# Fitting a nanobody to a strand and helix surface of a plasmid stabilization protein

How can one binder suit both greasy and charged chemistry? This site on a plasmid stabilization protein from Saprospirales sets a largely hydrophobic strand beside helices bearing glutamate and lysine, and any polar group a binder covers needs a replacement for the water it loses.

The target sequence is: MEPTYQIVLSSGAQQNLRDIYDYLHDHVSLETAEHVKEGLEAAIARLSQSPEANGLLKGHSSSIVYRRVLKWSYRIIFTIEEKQLIVVVIRVDNQKMSPSSLENLP

The starting nanobody (VHH) is: QVQLVESGGGLVRPGGSLRLSCAASGSIPNLYSMGWYRQAPGKQRELVARINKFGVATYADSVKGRFTISRDNAKNAVYLQMNSLKPEDTAVYYCNAAKRWRGTTQYWGQGTQVTVSS

All structures and binding changes here are computed by a model that predicts each complex and judges its interface; none is measured. Numbering is sequential along each chain, not by an antibody scheme. Every swap is made in the binder, on the best design so far, called the parent.

## The CDR2 and CDR3 loops

Binder N52 in CDR2 grazes target E41, while W101 in CDR3 lies against target R18, Y21 and K37. Should N52→Y + W101→P bind worse than the parent?

Yes, it is predicted to bind worse. The model cannot place this variant reliably, so its contacts are unknown. Crowding by tyrosine or a proline-constrained loop could be responsible.

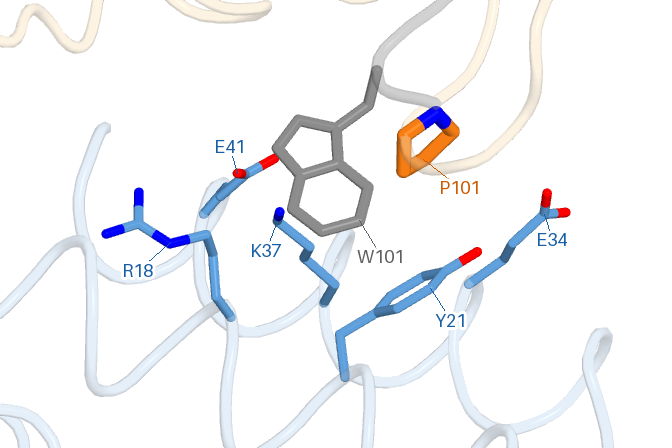
W101→P near target R18, Y21, E34, K37 and E41, with the old side chain gray, the new one orange and target residues blue. In every panel, a dashed line is a polar contact in that particular model; a bond that most other predictions lack is treated as absent in the text.

Binder Y59 in CDR2 hydrogen-bonds to target Q6 and rests on V8. Does Y59→H weaken or strengthen the association?

It weakens the predicted association, and no trustworthy arrangement emerges. Histidine, smaller and more polar, may be a poorer cover for the target's valine.

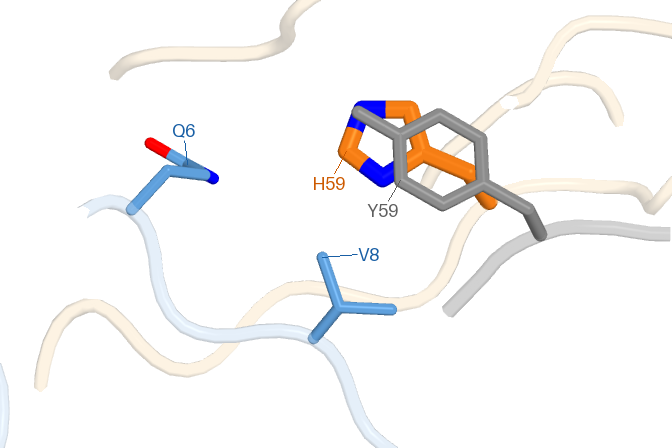
Y59→H beside target Q6 and V8.

If N52→T alone went into the binder, replacing the asparagine that grazes target E41, would the complex be more or less stable?

About equally stable, the model suggests. Threonine sits against target E41, but the contact apparently adds little, and the parent stays.

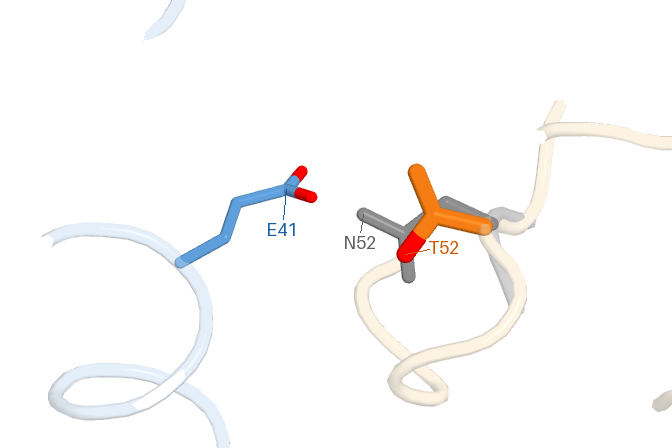
N52→T beside target E41.

Binder V56 in CDR2 nestles between target strand residues I7 and L9 and helix residues I44 and A45. On a budget that covers only improvements, does V56→I qualify?

It qualifies: predicted binding rises greatly, and this becomes the parent. Isoleucine keeps target I7, L9 and I44 and trades A45 for E41. Binder N52 gains a hydrogen bond to target E41, and binder T58 reaches target L9. The extra carbon probably fills this hydrophobic patch more completely.

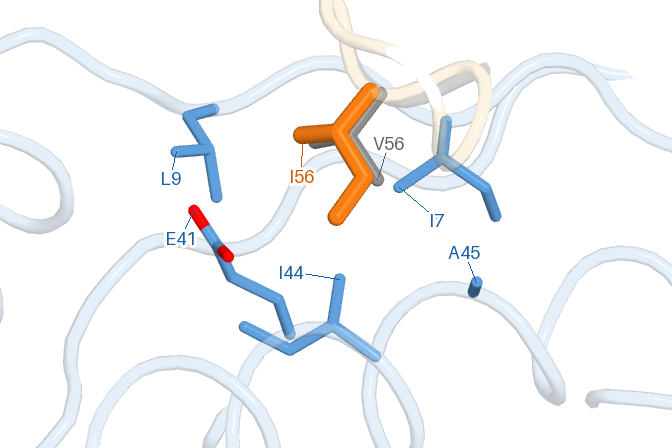
V56→I among target I7, L9, E41, I44 and A45.

Binder N52 now hydrogen-bonds to target E41, and its CDR2 neighbor F54 covers target E41 and A42. Does N52→T + F54→Y bind less or more avidly than the parent?

Less avidly, by prediction. Tyrosine keeps target E41 and hydrogen-bonds to E38 but leaves A42, while threonine has no lasting contact. Binder Y32 settles against target K37, and binder T58 leaves target L9. The new hydrogen bond may not repay the losses, though neither swap is isolated on this parent.

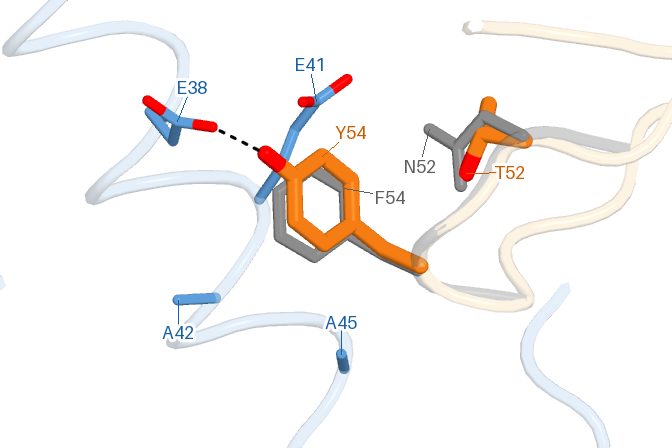
N52→T + F54→Y near target E38, E41, A42 and A45.

In the parent, Y59 touches target V8, while R102 in CDR3 lies on target Y21 and forms a salt bridge with D22. Should Y59→W + R102→S bind worse?

Yes, it is expected to bind worse. Tryptophan touches target V8 and I86, and serine finds no stable partner. Binder F54 gains target E38 as binder T58 loses target L9. Either the larger ring or the lost arginine contacts might account for the drop.

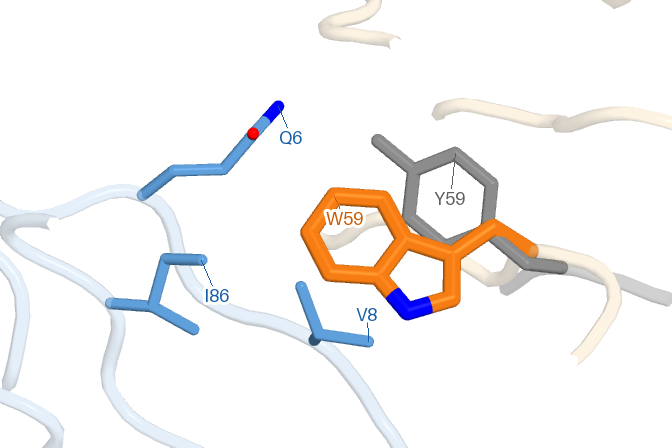
Y59→W near target Q6, V8 and I86.

## Along the target's helices

Does R102→N, replacing the arginine that meets target Y21 and D22, weaken or strengthen the association?

It does neither in the model, and the parent stays. Asparagine makes no persistent contact; binder N52 also loses its hydrogen bond to target E41, and binder T58 its contact with target L9. The salt bridge seems dispensable, perhaps because water serves those charges nearly as well.

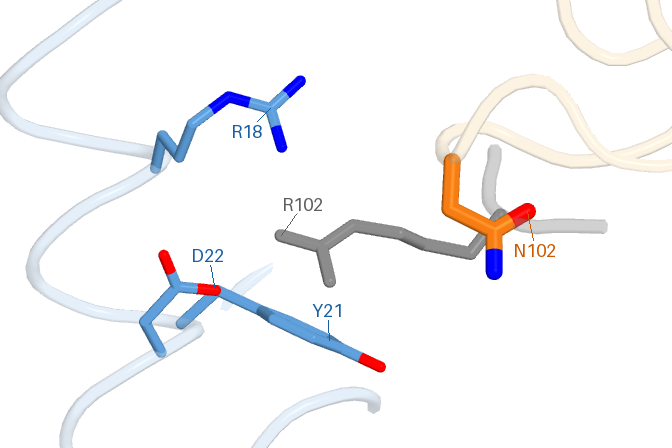
R102→N near target R18, Y21 and D22.

If N52→H replaced the binder asparagine that hydrogen-bonds to target E41, would the complex be more or less stable?

Much less stable, according to the prediction, with no dependable structure to inspect. Since the previous variant sheds that hydrogen bond harmlessly, a ring too bulky for this spot is a likelier cause than the bond alone.

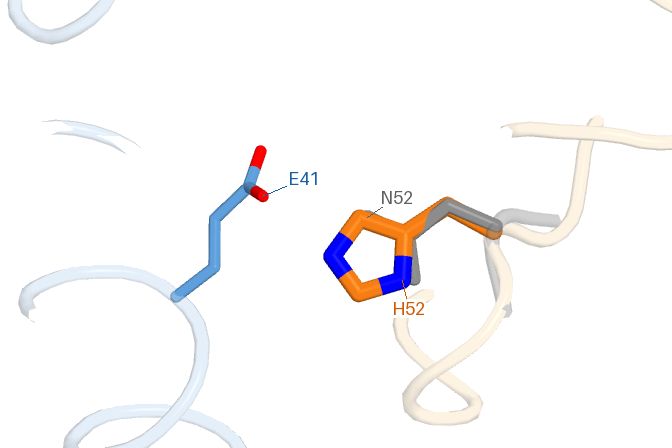
N52→H beside target E41.

In the parent, W101 touches target Y21 and K37, and binder R102 meets target Y21 and D22. If only better binders earn a place, does W101→M + R102→N qualify?

It does: computed binding goes up, and both swaps carry forward. Methionine lies along target Y21, E34, K37 and E38, and its backbone hydrogen-bonds to K37. Asparagine touches target Y21. Binder F54 gains target E38, while binder Y32 loses its hydrogen bond to target K37. Because R102→N alone is neutral, methionine probably drives the gain, its flexible chain following the surface more closely than a rigid ring.

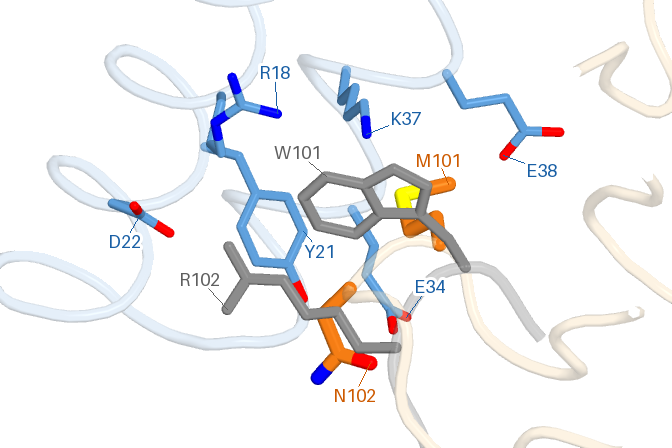
W101→M + R102→N among target R18, Y21, D22, E34, K37 and E38.

Binder Y59 rests on target V8, and R100 in CDR3 just brushes target E34. Does Y59→R + R100→G bind less or more avidly than the parent?

Less avidly, the model predicts. The new arginine still touches target V8, while glycine has no regular partner. A charge beside valine may be unfavorable, or glycine may loosen CDR3; the contacts do not settle it.

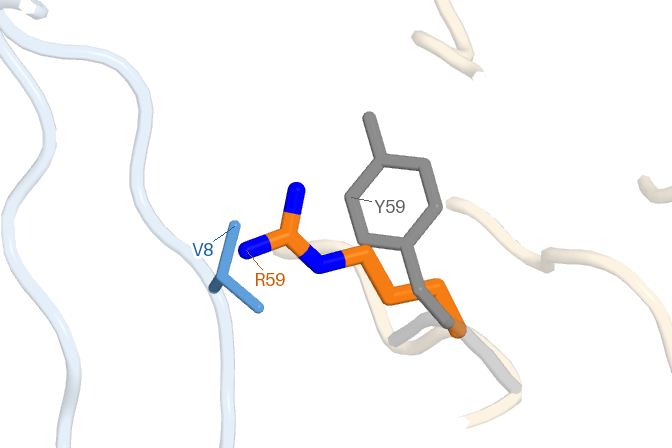
Y59→R beside target V8.

## CDR1 and the neighboring loops

Binder P29 in CDR1 has no consistent target contact, while A57 in CDR2 pairs backbone to backbone with target I7 and L9. Should P29→S + A57→L bind worse than the parent?

No, it is predicted to bind better, and both swaps enter the parent. Leucine preserves the backbone hydrogen bonds and adds contact with target Q6, I7 and V8, although binder T58 loses target L9. Serine remains uninvolved at the interface. Fuller coverage of the strand is plausible as a reason, but an effect of serine on loop shape cannot be excluded.

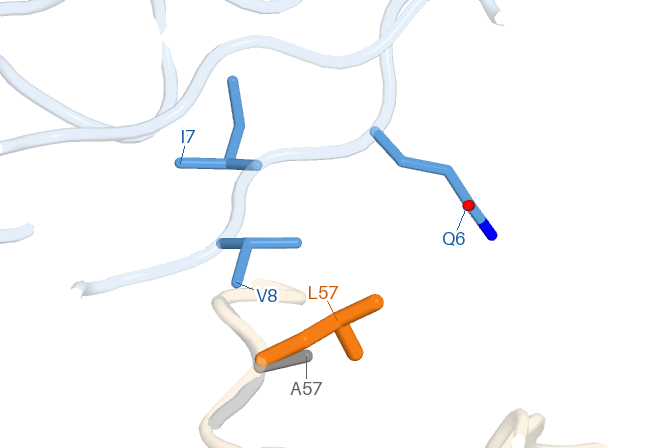
A57→L against target Q6, I7 and V8.

Binder Y32 in CDR1 leans on and hydrogen-bonds to target E41, and binder N102 touches target Y21. Does Y32→L + N102→W weaken or strengthen the association?

It weakens the modelled association sharply. Leucine disengages, and tryptophan only skims target L30. Binder M101 loses target Y21 and E34, and binder L57 loses side-chain contact with target I7, though binder R100 settles on target E34. Removing a hydrogen-bond donor and displacing CDR3 could both contribute.

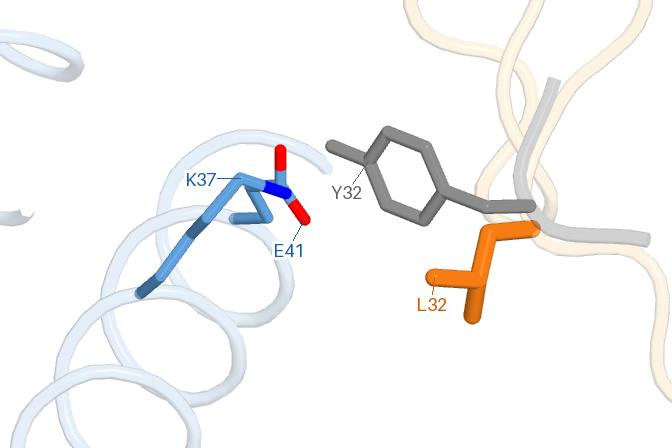
Y32→L near target K37 and E41.

Binder N52 hydrogen-bonds to target E41, and binder N102 rests on target Y21. With N52→S + N102→R, would the complex be more or less stable?

Far less stable, as computed. Arginine keeps target Y21 and restores the salt bridge to D22, but serine holds no contact, and binder M101 loses its backbone hydrogen bond to target K37. The earlier tie between arginine and asparagine casts suspicion on serine, although arginine may behave differently beside methionine.

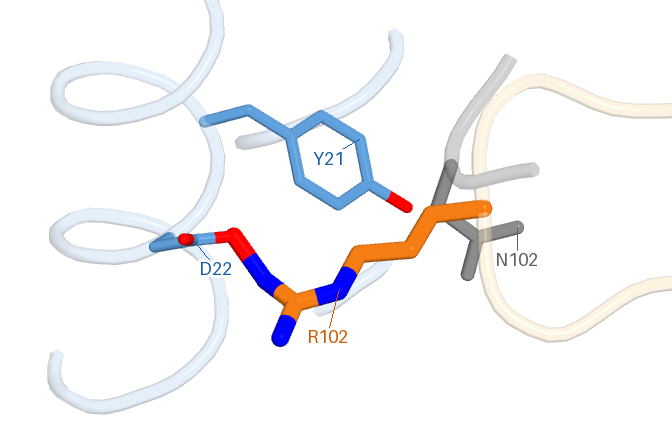
N102→R beside target Y21 and D22.

## CDR2 against the target's strand

Y59→F removes the hydroxyl from the binder ring lying on target V8. Does it qualify as an improvement worth paying for?

It doesn't: predicted binding is flat, and the parent stays. Phenylalanine still covers target V8, suggesting that the ring matters here and the hydroxyl adds little.

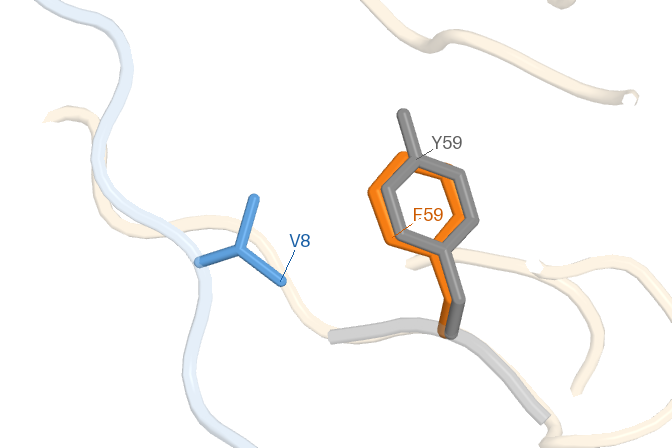
Y59→F beside target V8.

Binder I56 touches target I7, L9, E41 and I44, while binder L57 covers target Q6, I7 and V8 and pairs with the strand's backbone. Does I56→M + L57→Y bind less or more avidly?

Much less avidly, in the prediction. Methionine keeps isoleucine's partners, and tyrosine keeps the backbone pairing but no longer lies against target I7. Binder N52 loses its hydrogen bond to target E41, and binder Y59 leaves target V8. Either new shape could be pushing CDR2 out of position.

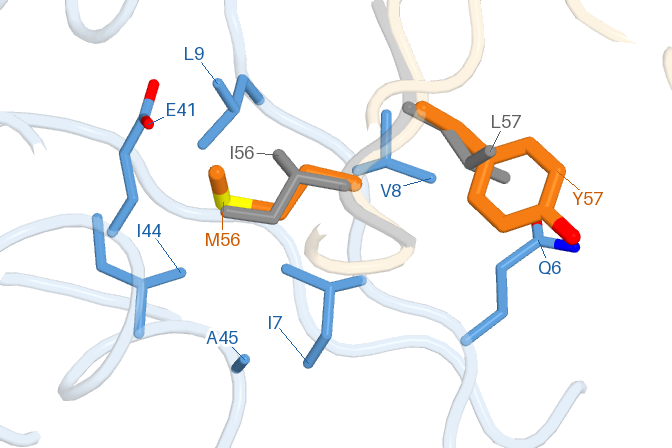
I56→M + L57→Y among target Q6, I7, V8, L9, E41, I44 and A45.

Should L57→W alone, replacing the leucine that covers target Q6, I7 and V8, bind worse than the parent?

Yes, far worse by the model's estimate. Tryptophan touches only target V8, the backbone hydrogen bonds to target I7 and L9 disappear, and binder Y59 loses target V8. The large ring probably crowds the strand and its own neighbor.

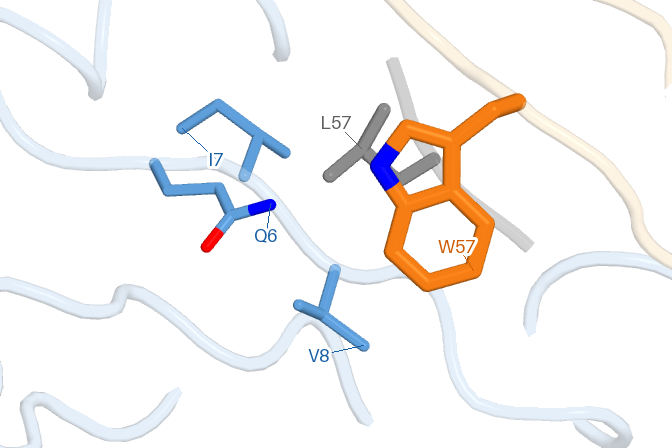
L57→W beside target Q6, I7 and V8.

Binder F54 spans target E38, E41 and A42, while binder L57 lies along target Q6, I7 and V8. Does F54→V + L57→W weaken or strengthen the association?

It greatly weakens the predicted association. Valine only grazes target E41 and A45. Tryptophan touches target Q6 and V8 and here keeps the backbone pairing, yet binder Y59 again loses target V8. Tryptophan alone already causes a large drop, so valine's share is unclear.

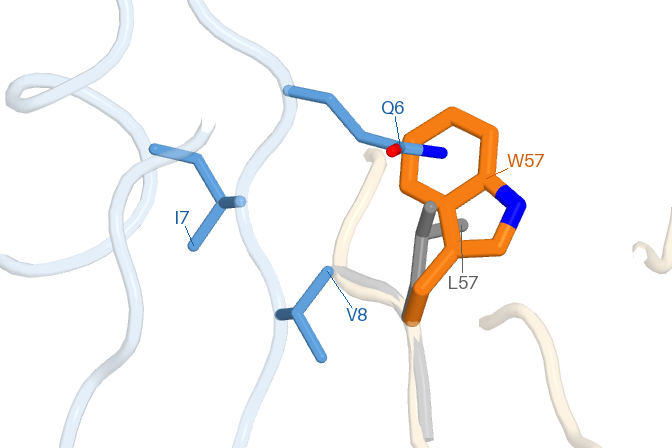
L57→W with target Q6, I7 and V8.

## The whole interface

The best design carries P29→S + V56→I + A57→L + W101→M + R102→N. It is predicted to bind far better than the start, with a confidently modelled interface.

Its sequence is: QVQLVESGGGLVRPGGSLRLSCAASGSISNLYSMGWYRQAPGKQRELVARINKFGILTYADSVKGRFTISRDNAKNAVYLQMNSLKPEDTAVYYCNAAKRMNGTTQYWGQGTQVTVSS

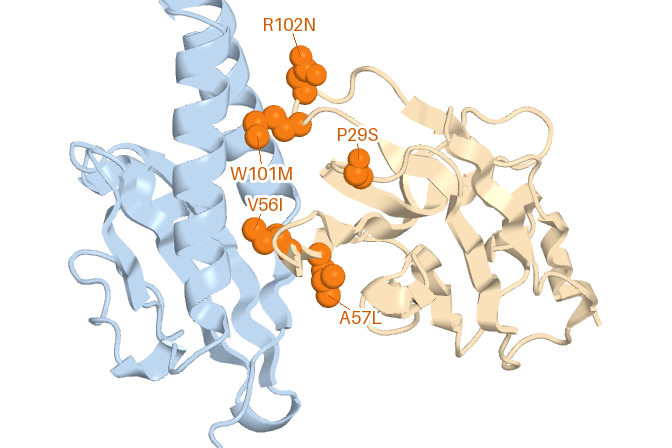
The final complex, with the target pale blue, the binder pale orange and side chains that differ from the start as orange spheres.

What does this target want from a binder?

The predictions favor a CDR2 that pairs with the backbone of target I7 and L9 and presents medium-sized, branched hydrophobic side chains. Isoleucine at binder position 56 gives the clearest gain. Leucine suits position 57, though it arrives together with S29. Position 59 favors tyrosine or phenylalanine over target V8.

Along the helices, the predictions favor flexible methionine at binder position 101. They also favor keeping binder Y32 and N52 as hydrogen-bond partners for target E41, with binder F54 alongside, although the evidence for Y32 and F54 comes only from paired swaps. A salt bridge from binder position 102 appears optional.

They argue against histidine at binder positions 52 and 59, and against large aromatics at 57, which consistently cost side-chain contact with target I7 and pull binder Y59 off target V8. At this site, a close fit appears to count for more than sheer size.